Reading a nanobody interface on a DUF2007 protein, one substitution at a time

The surface this nanobody covers on its target, a DUF2007 domain-containing protein from Gammaproteobacteria, has two parts. One is helical, with exposed leucines, an isoleucine and a methionine. The other is a stretch of loops where aromatic and aliphatic side chains lie among glutamates.

Target sequence: MKLVYTHESKILVDSVRLLLEENGISTTLRNEFSSSAVGELSPIDTWPEVWVDEHSYLRATKVIDAMNSQIEERAWRCSGCGEENEATFEICWNCLKERVE

Starting nanobody: QVQLVESGGGSVQAGGSLRLSCAASGVTIINYNMGWFRQAPGKQREFVAAILAFYGNTYYADSVKGRFTITRDNAKNTMYLQMDSLKPEDTAVYYCNANRRDADGERYNYWGQGTQVTVSS

Backbone model:
């Protein structure tokens, strides 16, 4: 098995695991219980981790790379009404027109 | 097959609270931008709140900011809208929406059937 994703946020790690599973990639979660006994956030070496079988590794990294590319896109302006919208949202918040490339 | 089913609507006095639910099937909601929109009689459907795919950043219309809270429960595949300090102008049919673009650039846009919220003065 190979590590494909880790982050201090359990929510983000769980999101990536669910994304991979939706794309037909089986995952194993490690360190999911590594928070401190007093509830403080843990050091980097105890972060939750998503692991995949070696045969799925390349596919998994491509799915994660596509996710990261979409998150880092710039905000867009609606062609119908001019409203600026968040990069990942695919309909305009103001007029409901679908985003155009 | 994708379905978004809203529930939790009803009638309440001004100043009251309601919690709307949007139960999703056929999609995994963590992977979608999720939103609440509303439509009063004779008006256009308008934005209420959104929670973005993955990181879950939230956004609110100015008219509801501080009174409404959008959340999601990924384990139940359900989005919620907690509505506090309700006003008569919040009376509308509330719709949930799921939208995203996949790795190949294909766009998806799904709507629920709506749930009625009525706020009496």
């Amino acid at each position: 098995m190979k590590l494909v994703y880790t982050h201090e946020s359990k929510i983000l790690v769980d999101s990536v695991r669910l994304l991979l599973e939706e794309n037909g990639i089986s995952t194993t979660l490690r360190n999911e219980f590594s928070s401190s006994a007093v509830g403080e956030l843990s050091p980097i070496d105890t972060w939750p981790e998503v692991w995949v079988d070696e045969h799925s590794y390349l596919r998994a990294t491509k799915v994660i790379d596509a996710m990261n590319s979409q998150i880092e896109e710039r905000a867009w302006r609606c062609s119908g009404c001019g409203e600026e919208n968040e990069a990942t949202f695919e309909i305009c918040w103001n007029c409901l027109k679908e985003r155009v490339e | 097959q994708v379905q978004l089913v809203e529930s939790g609507g009803g009638s309440v006095q001004a100043g009251g609270s309601l919690r709307l639910s949007c139960a999703a099937s056929g999609v995994t909601i963590i992977n979608y931008n999720m939103g609440w929109f509303r439509q009063a009689p004779g008006k256009q459907r308008e934005f209420v709140a959104a929670i973005l795919a993955f990181y879950g950043n939230t956004y609110y219309a100015d008219s509801v900011k501080g009174r409404f809270t959008i959340t999601r429960d990924n384990a139940k595949n359900t989005m919620y809208l907690q509505m506090d300090s309700l006003k008569p102008e919040d009376t509308a049919v509330y719709y949930c929406n799921a939208n995203r673009r996949d790795a190949d650039g294909e766009r998806y846009n799904y709507w629920g059937q709506g749930t009625q919220v009525t706020v009496s003065s």

Residues are numbered sequentially along each chain, without an antibody numbering scheme. All structures and binding effects here are computed, and none has been tested in an experiment. Each variant is built on and compared with the baseline, the best design up to that point.

R101Y, in CDR3, decreases predicted affinity. The binder's R101 forms salt bridges with the target's E73, E90 and E101, and its backbone hydrogen-bonds to target Q70. The variant has no reliable modelled pose, but tyrosine cannot supply a positive charge, which probably matters among these glutamates even with the target's R99 nearby.

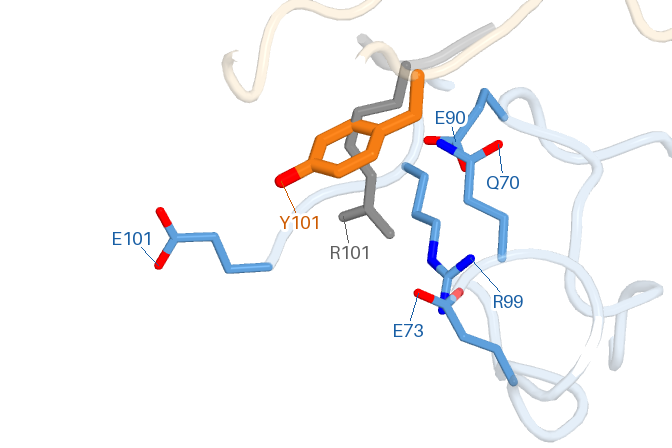
R101Y beside target Q70, E73, E90, R99 and E101, with the old side chain gray, the new one orange and target residues blue. The close-ups each come from a single predicted structure, whose polar contacts are dashed; the description keeps to bonds found in a majority of the models.

Y59D, in CDR2, also lowers predicted affinity. The tyrosine lies against the target's W93 and E86 and hydrogen-bonds to the latter. Aspartate removes the ring and would bring a negative charge toward E86. Either could hurt, and the model cannot place this variant with confidence.

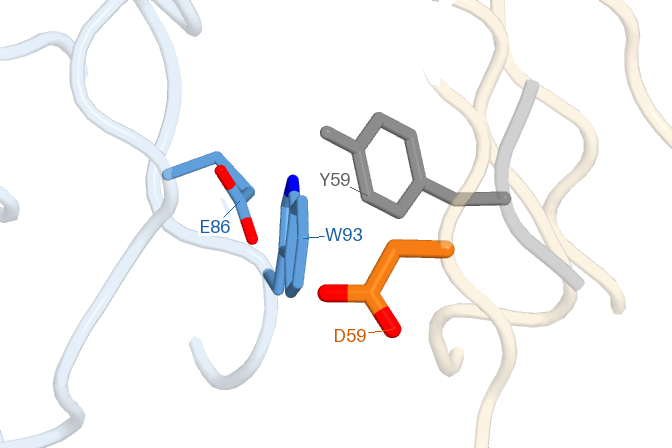
Y59D with target E86 and W93.

N31S, in CDR1, leaves predicted affinity about the same. Asparagine rests on the target's L19 and hydrogen-bonds to E22, while serine only grazes L19. Those contacts seem to contribute little in this setting, and the baseline keeps N31.

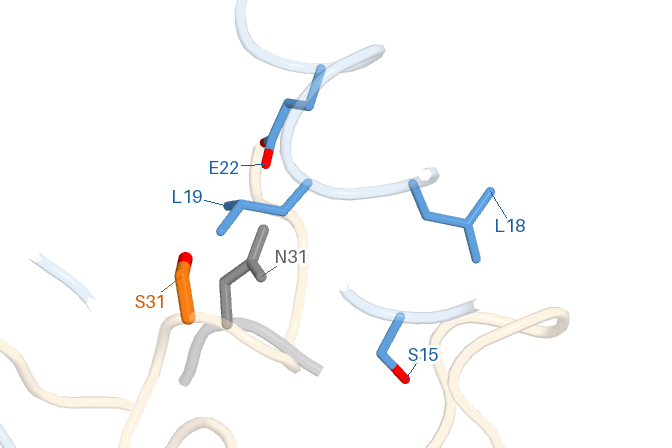
N31S with target S15, L18, L19 and E22.

With N33Y, predicted affinity decreases. This CDR1 asparagine sits against the target's T88 and F89, hydrogen-bonding to both the side chain and backbone of T88. No dependable pose emerges with tyrosine, whose ring may be too large for a spot so close to the target loop.

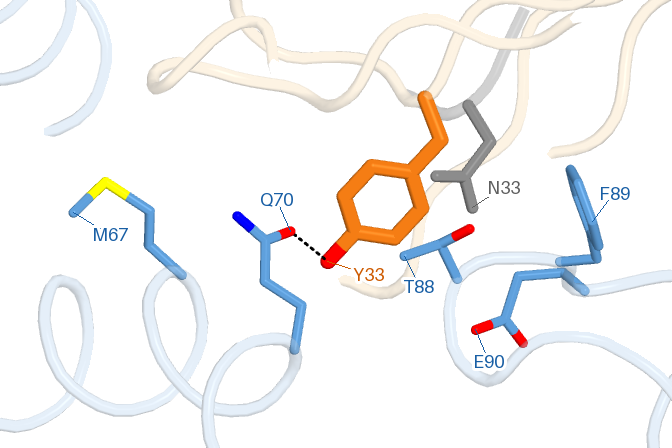
N33Y with target M67, Q70, T88, F89 and E90.

F54N reduces predicted affinity. From CDR2, the phenylalanine reaches S15, L19, M67 and I71 on the target's helices, a mostly hydrophobic patch. The variant's position on the target is uncertain, but a small polar amide is probably a poor cover for that surface.

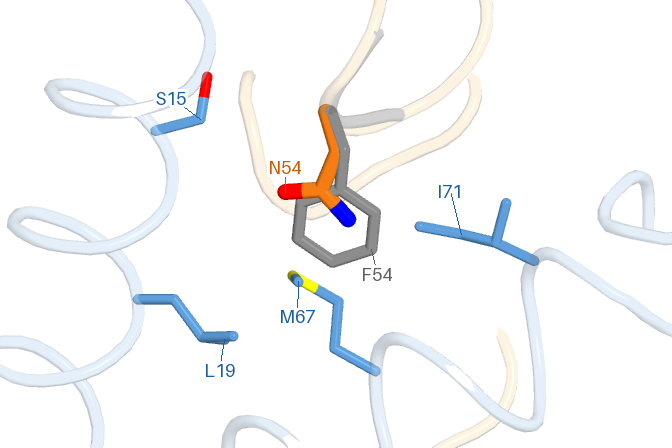
F54N laid onto the earlier design's pose, with target S15, L19, M67 and I71.

Predicted affinity decreases with N99E, in CDR3. The binder's N99 leans on the target's E90 and hydrogen-bonds to its backbone. Glutamate has no side-chain hydrogen to donate and would put one acid beside another. That is an inference from chemistry, since the variant yields no trustworthy pose.

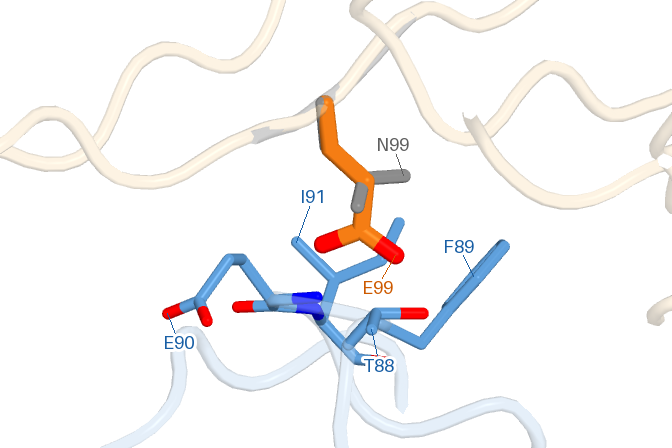
N99E laid onto the earlier design's pose, with target T88, F89, E90 and I91.

N33Y+R100S lowers predicted affinity too. The binder's R100, in CDR3, only brushes target E90, while N33 makes the T88 hydrogen bonds described above. The pose is unresolved, and because N33Y is unfavorable alone, the pair says little about serine at 100.

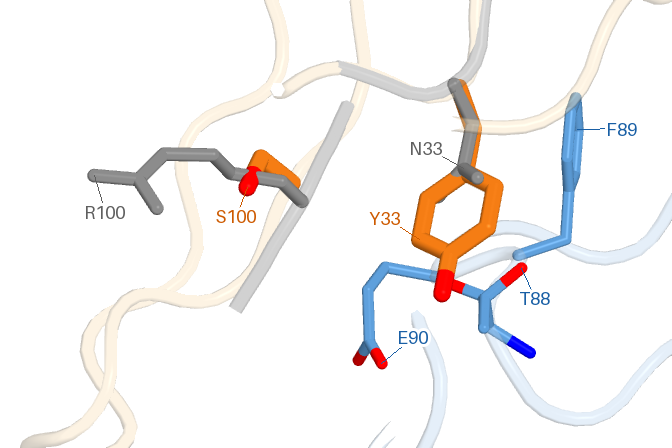
N33Y+R100S laid onto the earlier design's pose, with target T88, F89 and E90.

I30T, in CDR1, leaves predicted affinity essentially unchanged. Isoleucine packs against the target's S15, and threonine hydrogen-bonds to it instead. Elsewhere, the binder's R101 and R107 lose their salt bridges to target E101. The changes may offset one another or all be minor, and I30 stays.

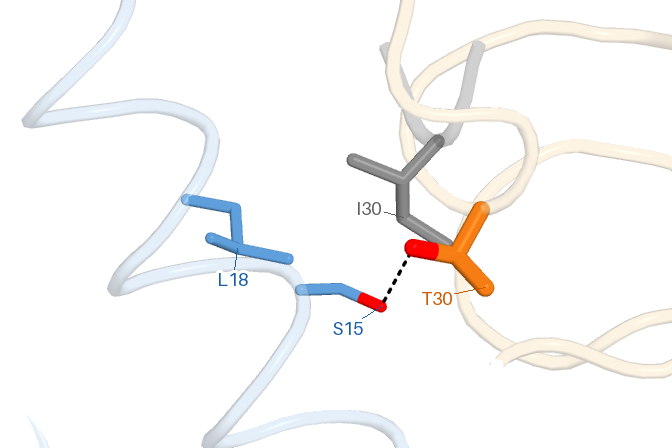
I30T with target S15 and L18.

F54E decreases predicted affinity. It replaces the ring covering the target's L19, M67 and I71 with a charge that would be costly to bury, and no convincing pose results. Together with F54N, this suggests the position needs hydrophobic bulk.

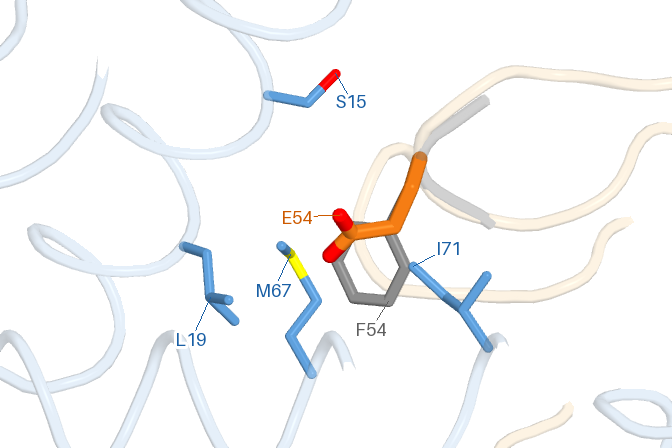
F54E laid onto the earlier design's pose, with target S15, L19, M67 and I71.

For Y32F+R107S, predicted affinity falls. The binder's Y32, in CDR1, has only a glancing contact with target E22, whereas R107, in CDR3, forms salt bridges with target E90 and E101. Losing that charge is the likelier cause, but the pose is uncertain and neither substitution is tried alone.

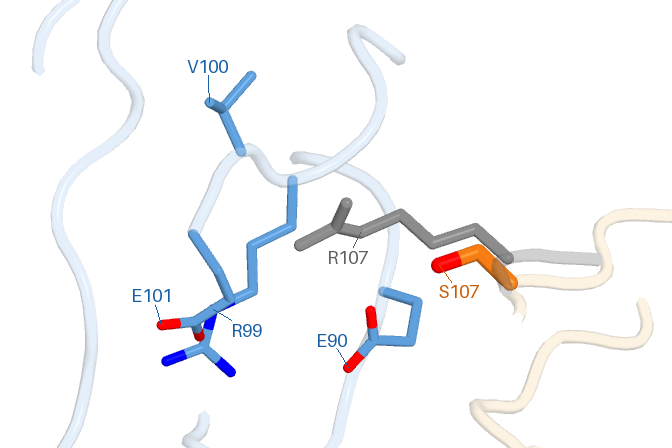
R107S with target E90, R99, V100 and E101.

L52Y+R107Y likewise decreases predicted affinity. L52, in CDR2, packs against the target's F89, where a tyrosine might crowd the contact, and the binder again gives up R107's salt bridges. Without a reliable pose or single substitutions, the two effects cannot be separated.

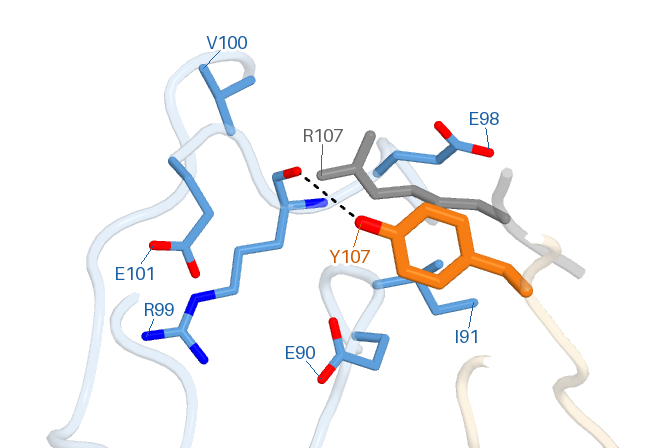
R107Y with target E90, I91, E98, R99, V100 and E101.

Y55L+A103H increases predicted affinity. In CDR2, tyrosine touches the target's L12 and I71, while leucine keeps only L12. In CDR3, alanine just reaches target A66, while histidine packs against V63. The binder's framework F37 also gains contact with target W93, though F54 loses target L19 and both R101 and R107 lose target E101. The new packing may outweigh the losses, but neither substitution can be credited alone. Both enter the baseline.

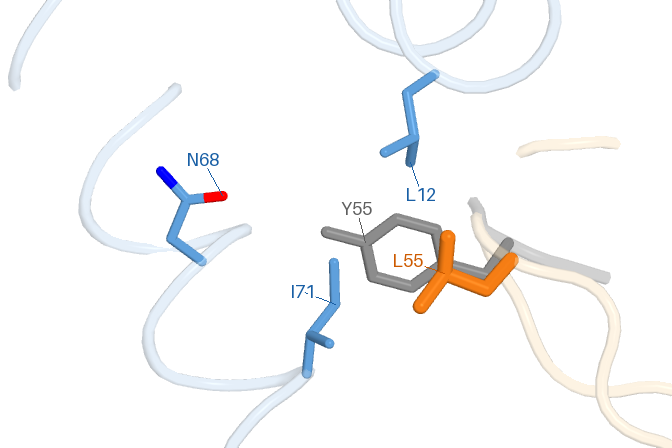
Y55L with target L12, N68 and I71.

R101V decreases predicted affinity sharply. In this baseline, the binder's arginine packs against target E90, forms a salt bridge with it and keeps its backbone hydrogen bond to Q70. The valine variant cannot be placed reliably. With an aromatic and a small aliphatic replacement both unfavorable, the long, positive side chain appears to be what counts.

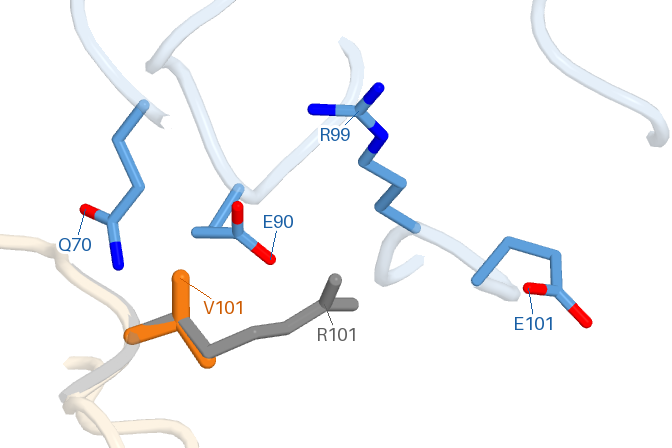
R101V laid onto the earlier design's pose, with target Q70, E90, R99 and E101.

N33G produces a large increase in predicted affinity. Glycine gives up the asparagine's hydrogen bonds to target T88 and hardly contacts T88 or F89. Its neighbors gain, however: the binder's F54 now packs on target T88 and its N99 on target I91, although Y59 loses its hydrogen bond to target E86. Removing the side chain may let the target loop settle closer, which would also fit the result with bulky tyrosine. A residue can make hydrogen bonds and still be in the way. G33 joins the baseline.

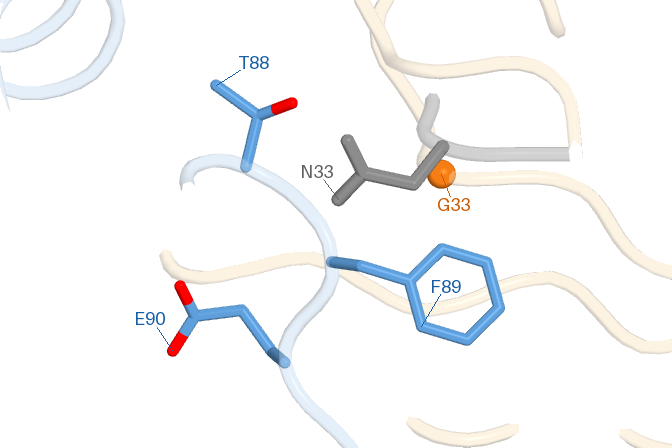
N33G with target T88, F89 and E90.

N31S, tried on this new baseline, decreases predicted affinity. Asparagine now only packs on the target's L19, and serine makes just faint contact with L19 and E22. The binder's T28 loses target L18, F54 trades target T88 for Q70, and R101 loses its backbone bond to Q70, while A53 gains contacts with target T88. The same substitution was neutral earlier, so the value of packing here seems to depend on the surrounding interface.

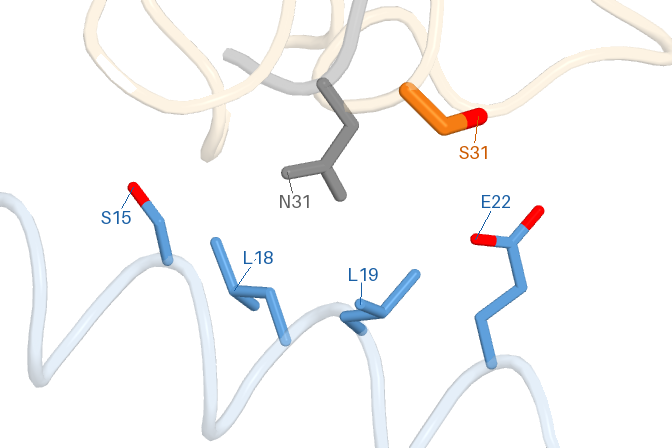
N31S with target S15, L18, L19 and E22.

With N31L, predicted affinity increases. Leucine packs against the target's L19 just as asparagine does, and the only other change is that the binder's N109 loses contact with target I91. The contacts alone do not explain the gain, but a nonpolar side chain is plausibly a better partner for leucine than an amide with no hydrogen bond to the target. L31 is carried forward.

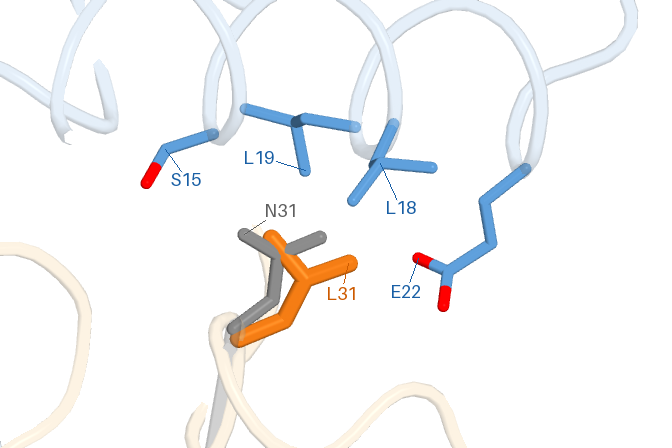
N31L with target S15, L18, L19 and E22.

L31R+M34I brings a steep decrease in predicted affinity. Arginine keeps the contact with target L19 and adds a salt bridge to E22, while CDR1 position 34 only skims target F89 with either side chain. The binder's R100 loses its own bridge to E22, T28 swaps packing on target L18 for a hydrogen bond to E22, and F54 leaves target T88, to which G33 and A53 gain backbone hydrogen bonds. The new bridge may merely displace an old one at the expense of hydrophobic packing, though M34I could also be responsible.

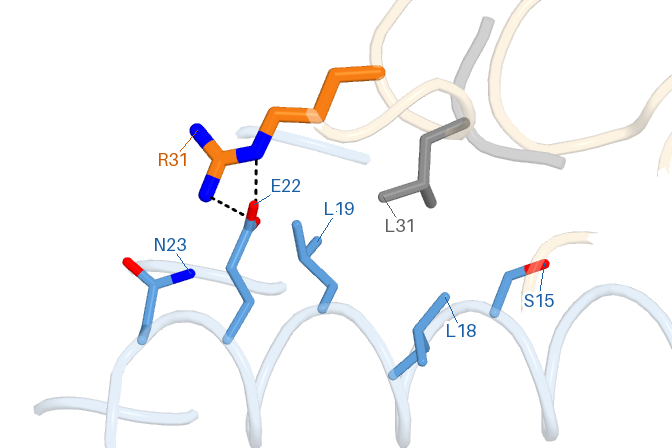
L31R with target S15, L18, L19, E22 and N23.

N99E, repeated on the current baseline, decreases predicted affinity. Glutamate keeps the packing on the target's F89 and I91 but loses the hydrogen bond to the E90 backbone. The binder's R101 also loses its bridge to target E73, and I30 and F37 each lose a contact, while L31 and A53 gain some. Both tries at this position are consistent with a need for a neutral hydrogen-bond donor.

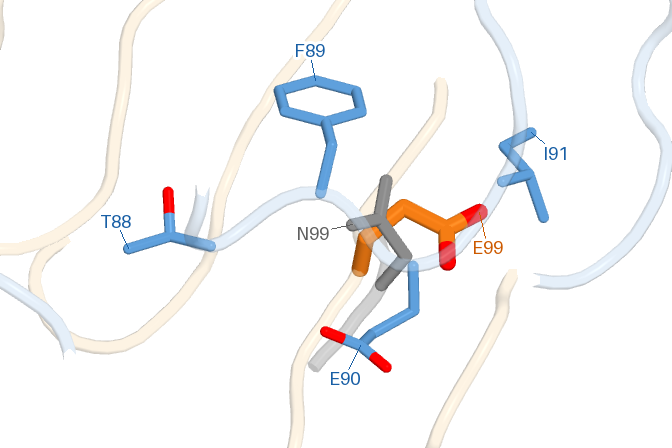
N99E with target T88, F89, E90 and I91.

The best design overall carries N31L+N33G+Y55L+A103H. Its predicted affinity is far higher than that of the starting nanobody, and its interface is modelled with confidence.

Final nanobody: QVQLVESGGGSVQAGGSLRLSCAASGVTIILYGMGWFRQAPGKQREFVAAILAFLGNTYYADSVKGRFTITRDNAKNTMYLQMDSLKPEDTAVYYCNANRRDHDGERYNYWGQGTQVTVSS

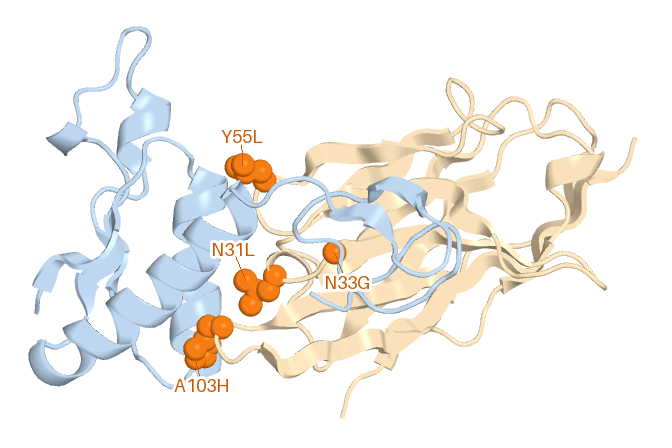
The final complex, with the target pale blue, the binder pale orange and side chains that differ from the start as orange spheres.

On the target's helices, the predictions favor hydrophobic cover: the binder's F54 over M67 and I71, and its L31 against L19. Binder L55 on target L12 and H103 on target V63 are favored as a pair, and position 30 accepts isoleucine or threonine. At the target's loops, they favor glycine at binder position 33, asparagine at 99 to bond with the E90 backbone, and tyrosine at 59 against E86 and W93. Binder L52 and the framework residues F37, R45, F47 and W111 cover the target's F89, W93 and L96, though none is tested alone.

The predictions also favor positive charge facing the target's E73 and E90, most clearly from binder R101 and probably from R107. They disfavor acids at binder positions 54, 59 and 99, polar replacements for F54, a bulky ring at 33 and uncharged replacements for R101. An added hydrogen bond or salt bridge is no guarantee of higher predicted affinity here, especially when nearby packing is lost.